Side-chain swaps in a minibinder against a PadR-family protein

The target is a bacterial transcription regulator, a protein containing a PadR N-terminal domain. Its site combines helices bearing tyrosines with a strand and loop region rich in arginine. Nothing here rests on a binding measurement; structures and outcomes alike are predictions.

Target sequence: MGQRDDQNANLIRGNTELLVLGVLRDGPAYGYSIAREIERRAQGVISLKQGSIYPLLYALEEDGLVSSEWSTPVRGERPRRMYRITESGLADLERRLDLFIRFSNAVRHVVPPLEEGS

Starting binder, a 70-residue minibinder: SSDMTPEQYAELYKEILKELKALIAEFASMDLGKISEKKREYYEDTIAQMINALYDAIEDYKEAKKEAAQ

Computed backbone of the complex, before any changes:
């Protein structure tokens, strides 16, 4: 994989992490639910495989931006892992969103829309 | 309530299972004495989470079938 491909993968990962933090800002969730909620909110424009969400959650937890807790199994019940955004995660989310908005605005000034309504 | 059909949940289950089998095979091919503890924890955690996702898909399938029958 070339250096350009590594940079693209990092950009995609960072943008997906923004979306994960955004879902968790609204409440704690299981990993299975986060992937489905992203796709639902994005109205199908963004598709995220279930196996892709867990590496992102692992990295976010390692960075202290989310925390998690395994449920204590009751007889016959399976353990489930609930993810929550931390105070550091909220601050990081606000910073990422602000940077994204500023960049988006800068792009529109450099490359304005060709015509109204298109 | 369910936001997908039973057929859509069945397809999701199959996709998760395919990904899980590949991950288990990859992990099983590793020399556990040579990989870092962080790398071992990553695989173990991801496998456990995907097993839970399979159970979640089964439960959602059952709920979607129940709603379709009403």
């Amino acid at each position: 994989m070339g250096q350009r491909d590594d940079q693209n993968a990092n950009l995609i990962r960072g943008n997906t992490e923004l979306l994960v933090l955004g879902v968790l800002r609204d409440g704690p969730a299981y990993g299975y639910s986060i992937a489905r909620e992203i796709e639902r909110r994005a109205q199908g424009v963004i598709s995220l495989k279930q196996g892709s969400i867990y590496p992102l959650l692992y990295a976010l937890e390692e960075d202290g931006l989310v925390s998690s807790e395994w449920s204590t199994p009751v007889r016959g019940e399976r353990p489930r892992r609930m993810y929550r955004i931390t105070e550091s995660g909220l601050a990081d989310l606000e910073r990422r969103l602000d940077l994204f908005i500023r960049f988006s605005n800068a792009v529109r000034h450099v490359v304005p829309p060709l015509e109204e309504g298109s | 309530s369910s936001d997908m059909t039973p057929e859509q949940y069945a397809e999701l289950y199959k996709e998760i299972l395919k990904e899980l089998k590949a991950l288990i095979a990859e992990f099983a091919s590793m020399d556990l004495g040579k990989i870092s503890e962080k790398k071992r924890e990553y695989y173990e955690d991801t496998i456990a989470q995907m097993i839970n996702a399979l159970y979640d898909a089964i439960e959602d399938y059952k709920e979607a079938k129940k709603e379709a029958a009403q």

The binder meets the site mainly through its second helix, with help from its first helix and N-terminal loop. Every swap is in the binder, and each variant is made from and compared with the running best, initially the starting design.

With Glu15Lys and Gln49Gly, the binder is predicted to bind more weakly. Glu15, in the first helix, has no steady contact, whereas Gln49, in the second, lies against the target's Tyr54, Trp70, Arg81 and Tyr83. The variant's placement is too uncertain to explain the result.

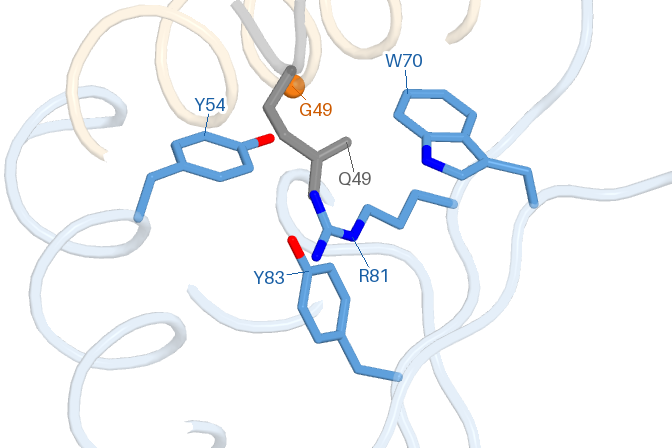
Gln49Gly beside target Tyr54, Trp70, Arg81 and Tyr83, with the old side chain gray, the new orange and target residues blue. In every panel, a dashed line is a polar contact in that particular model; the text follows the consensus of the predictions, so the two can differ.

Ser2Asn with Gln49Gly gives a predicted gain and becomes the running best. Loop position 2 makes no lasting contact either way. Glycine gives up glutamine's packing and its hydrogen bond to target Tyr83, but its backbone bonds to target Tyr54. These contacts do not readily explain the gain.

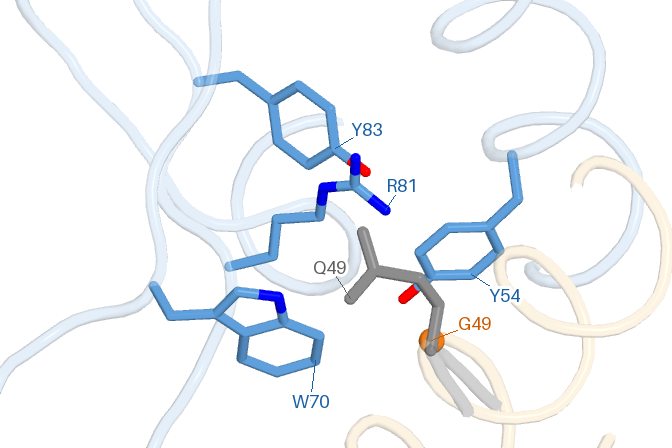
Gln49Gly among target Tyr54, Trp70, Arg81 and Tyr83.

Asn52Asp leaves predicted binding about the same and is not kept. In the second helix, hydrogen bonds to target Arg78 give way to a salt bridge with it, apparently an even exchange.

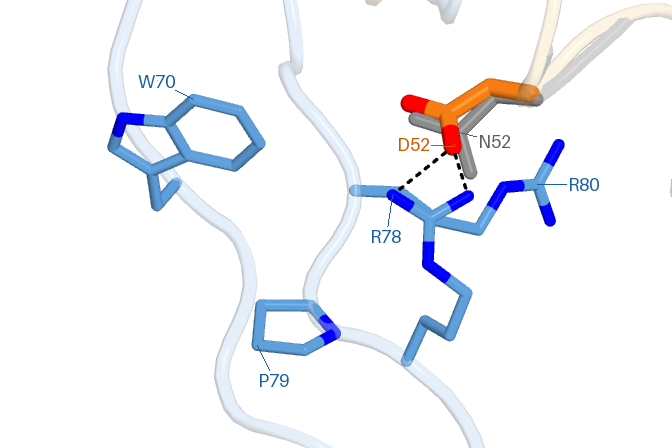
Asn52Asp near target Trp70, Arg78, Pro79 and Arg80.

Leu12Gln with Ala57Leu is expected to be a much weaker binder. The original residues, one on each helix, both touch target Tyr32. Added polarity at 12 or bulk at 57 could disturb that packing, but no reliable pose emerges to check this.

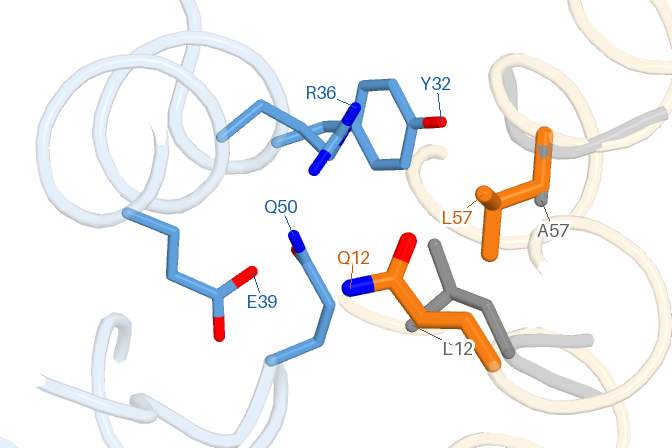
Leu12Gln and Ala57Leu, laid onto the earlier pose, with target Tyr32, Arg36, Glu39 and Gln50.

Ala53Asp and Ala57Val together are predicted to stabilize the complex, and both are carried forward. Each position stays against target Tyr32, while Asp53 also reaches target Gln50 and Tyr54, hydrogen-bonding to both. The new bonds or valine's larger nonpolar surface could be responsible.

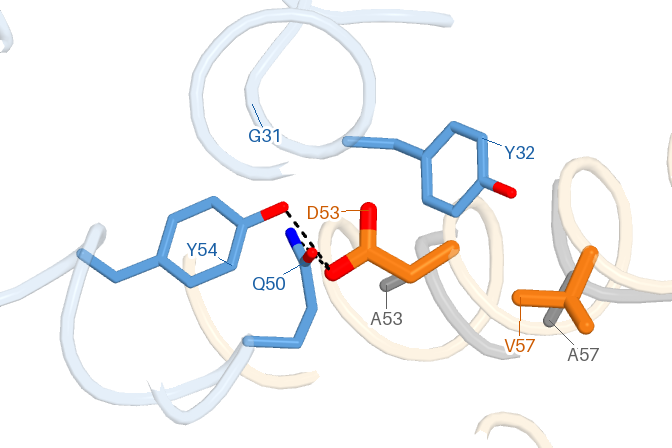
Ala53Asp and Ala57Val with target Gly31, Tyr32, Gln50 and Tyr54.

Asp3Phe with Val57Ile brings a large predicted loss. Loop residue Asp3 only grazes target Arg40, whereas phenylalanine lies against both Arg36 and Arg40. Isoleucine still meets target Tyr32, but the binder shifts and its first helix loses several contacts. Either larger side chain might cause the displacement.

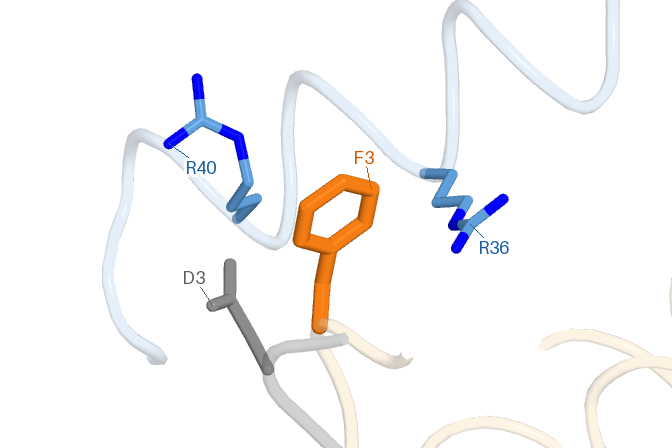
Asp3Phe beside target Arg36 and Arg40.

Glu41Lys is predicted to bind more weakly. Neither side chain at this second-helix position touches the target steadily, yet the pose moves. Direct contacts offer no explanation, though reversing a negative charge may be unfavorable near an arginine-rich site.

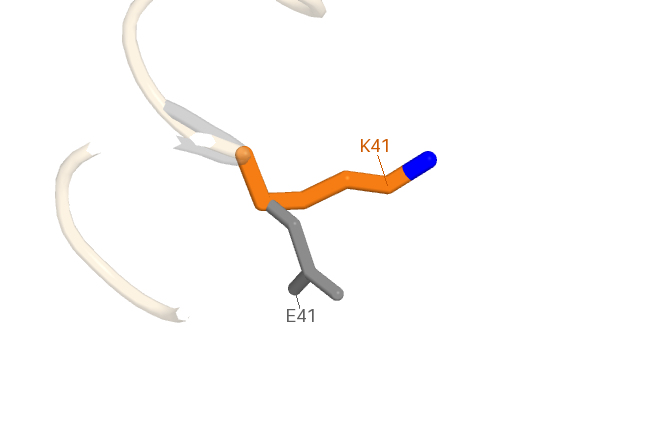
Glu41Lys, with the old binder laid onto the new pose and no target residue close enough to draw.

Combining Ile16Leu and Val57Ala gives a predicted loss. In the first helix, position 16 trades target Gln50 for Tyr54, while the smaller Ala57 still touches target Tyr32. The binder repositions, and its Glu19 loses a hydrogen bond to the backbone of target Gly51. Altered shape at either position could be the cause.

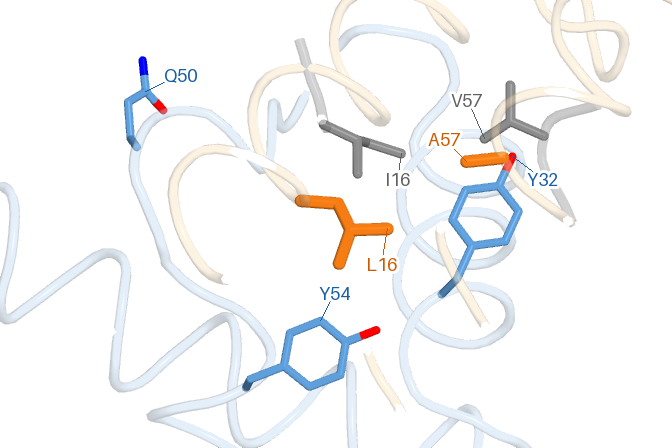
Ile16Leu and Val57Ala with target Tyr32, Gln50 and Tyr54.

Asn52Tyr is predicted to destabilize the complex. Asparagine hydrogen-bonds to target Arg78 and the backbone of Pro79. Tyrosine rests against these and Trp70 but makes neither bond, and the pose shifts. This target loop seems better suited to a compact polar partner, such as asparagine or aspartate.

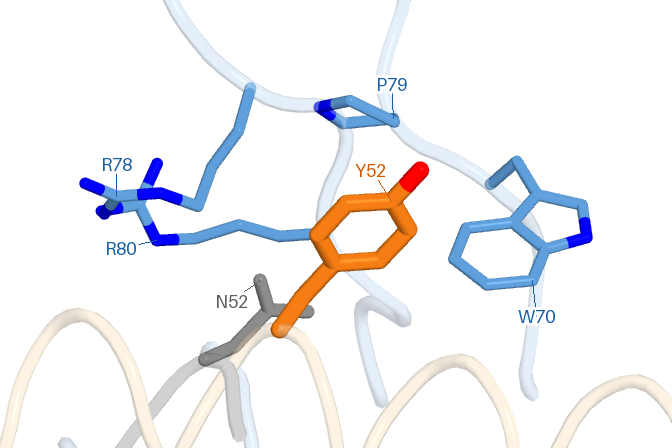
Asn52Tyr near target Trp70, Arg78, Pro79 and Arg80.

Gly49Gln is expected to be a much stronger binder and becomes the running best. In place of glycine's backbone bond to target Tyr54, glutamine packs among target Tyr54, Trp70, Arg81 and Tyr83 and hydrogen-bonds to Tyr83. Binder Asp45 also gains a bond to target Trp70. Glutamine probably fills this aromatic pocket while satisfying its polar tip, and it favors a helix more than glycine does. The earlier gain with glycine came alongside another swap and before the changes at 53 and 57, so it does not show that glycine is preferred.

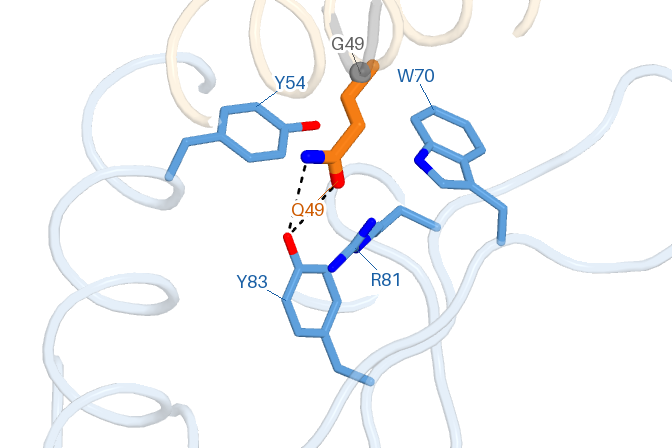
Gly49Gln among target Tyr54, Trp70, Arg81 and Tyr83.

Asp45Lys with Tyr55Leu is predicted to bind far more weakly. In the second helix, Asp45 hydrogen-bonds to target Trp70 and forms a salt bridge with Arg81; lysine abandons both for target Tyr58. Leucine, like tyrosine, lies against target Arg78. Repulsion between lysine and Arg81 is plausible, though losing the ring at 55 may also count.

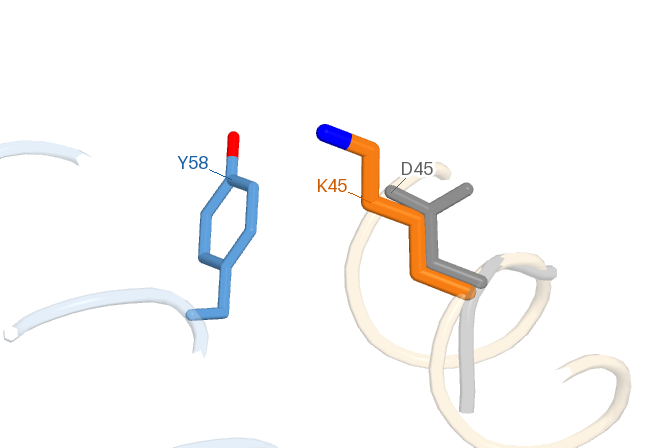
Asp45Lys with target Tyr58, the old binder laid onto the new pose.

Leu12Asn and Met50His produce a predicted loss. Position 12 leaves target Arg36 to touch Gln50 and hydrogen-bond to Glu39. Histidine keeps methionine's contact with target Tyr54 but not with Gly51, and the bonds from binder Glu19 to target Gly51 and from binder Asp53 to target Gln50 disappear. The new polar contact apparently cannot make up for these losses.

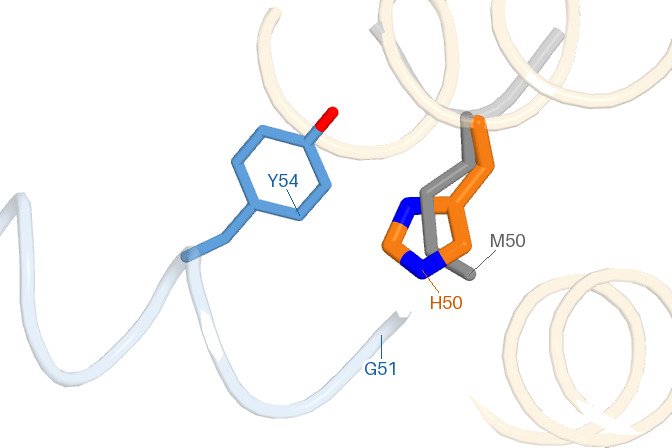
Met50His beside target Gly51 and Tyr54.

Asp3Leu with Asp53Ala is predicted to bind about as tightly, so the running best stands. Position 3 loses touch with target Arg40. Alanine still packs against target Tyr32 and Gln50 but cannot make aspartate's hydrogen bonds. Unless the swaps offset each other, those bonds contribute little.

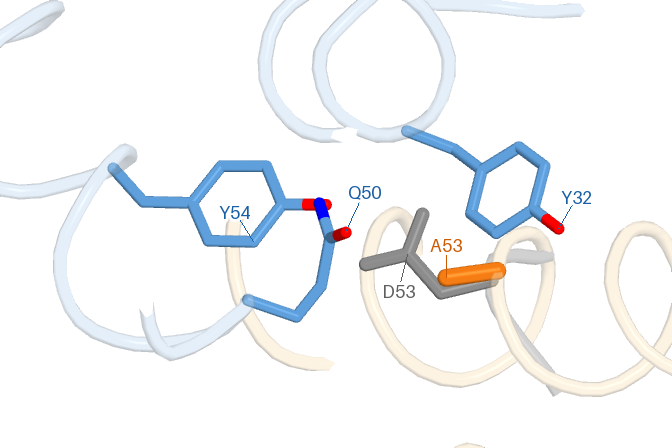
Asp53Ala with target Tyr32, Gln50 and Tyr54.

Ile16Thr makes little predicted difference and is set aside. Both side chains rest against target Gln50. Both also branch at the beta carbon, unlike leucine, so shape may matter more here than hydrophobicity.

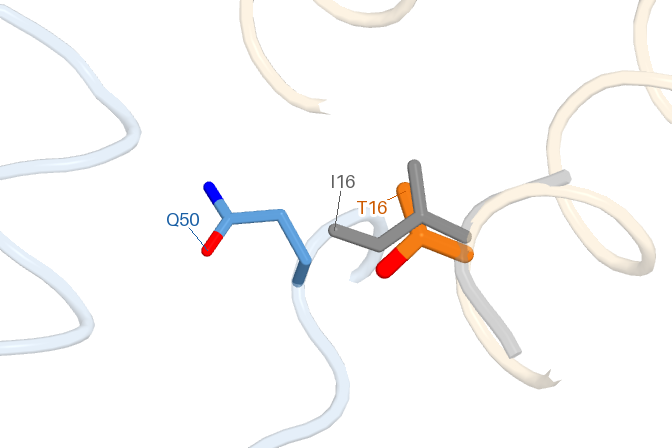
Ile16Thr beside target Gln50.

Gln49Thr with Tyr55Glu is predicted to destabilize the complex greatly. Threonine keeps target Tyr54 and hydrogen-bonds to Arg81, but no longer reaches Trp70 or Tyr83. Glutamate adds a salt bridge with target Arg78. An underfilled pocket would fit the glycine comparison, although this variant again removes the ring at 55.

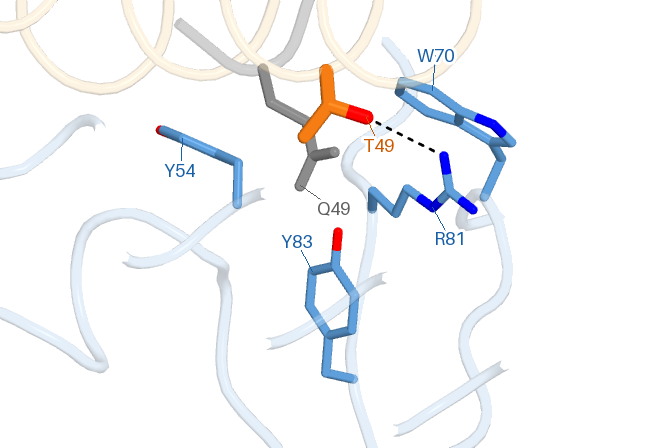
Gln49Thr among target Tyr54, Trp70, Arg81 and Tyr83.

Ser1Gly and Asp45Leu leave predicted binding essentially unchanged and are not retained. The first residue has no steady contact in either form. Leucine packs against target Trp70 and Arg81 without aspartate's hydrogen bond or salt bridge. Nonpolar contact can apparently substitute, so a negative charge at 45 seems optional.

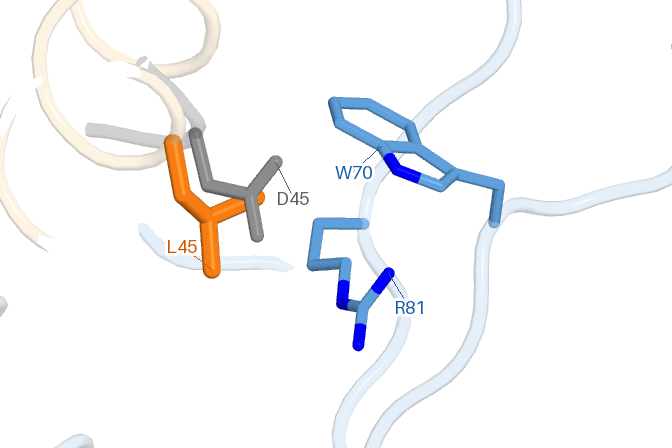
Asp45Leu beside target Trp70 and Arg81.

Glu19Arg is expected to be a weaker binder. Glutamate, in the first helix, lies against target Lys49 and hydrogen-bonds to the backbone of Gly51; arginine merely touches Gly51. Its side chain cannot accept a hydrogen bond, and its positive charge probably suits the nearby lysine poorly.

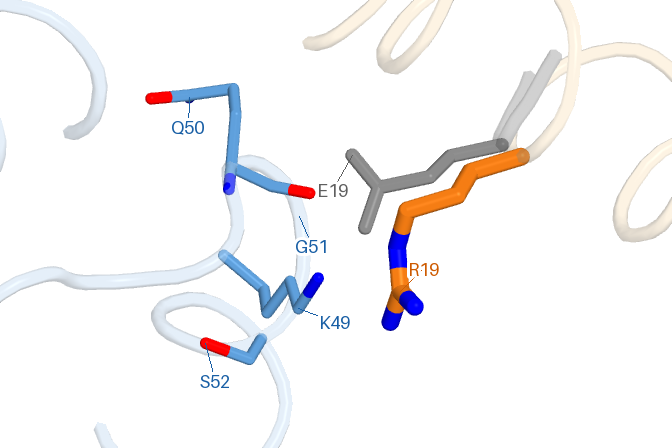
Glu19Arg near target Lys49, Gln50, Gly51 and Ser52.

The best design overall is the Gly49Gln variant, which differs from the start by Ser2Asn, Ala53Asp and Ala57Val. It is predicted to bind much more tightly than the start, and its interface is modelled with confidence.

Final binder: SNDMTPEQYAELYKEILKELKALIAEFASMDLGKISEKKREYYEDTIAQMINDLYDVIEDYKEAKKEAAQ

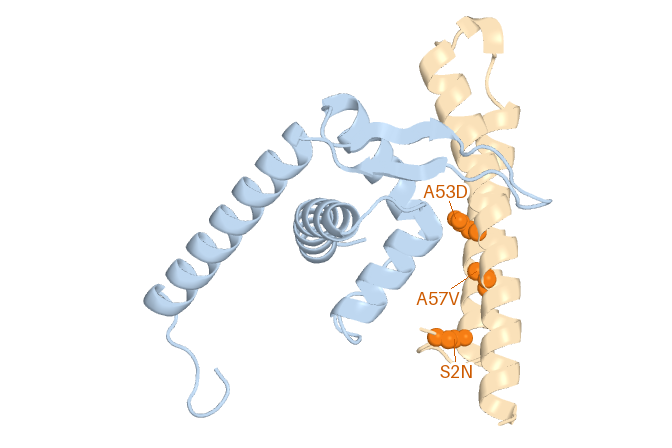
The final complex, with the target pale blue, the binder pale orange and side chains that differ from the start as orange spheres.

The predictions favor an interface centered on the binder's second helix. The clearest preference is for glutamine at 49, long enough to span the pocket of target Tyr54, Trp70, Arg81 and Tyr83. Position 52 suits a small polar residue facing target Arg78, and 45 accepts aspartate or leucine. Against target Tyr32, valine is the best-supported choice at 57, though never tested alone, while 53 takes aspartate or alanine. Binder Lys38, Tyr42, Asp56 and Asp60 complete this face, meeting target Glu62, Tyr58, Arg80 and Tyr32 respectively, but their importance is untested.

On the first helix, the predictions favor glutamate at 19 and isoleucine or threonine at 16. They disfavor arginine at 19, lysine at 41 and tyrosine at 52. Less certainly, because the swaps came in pairs, they argue against lysine at 45, polar residues at 12, anything larger than valine at 57, and replacing Met50 or Tyr55. Overall, the modelled site favors close-fitting side chains and disfavors added positive charge.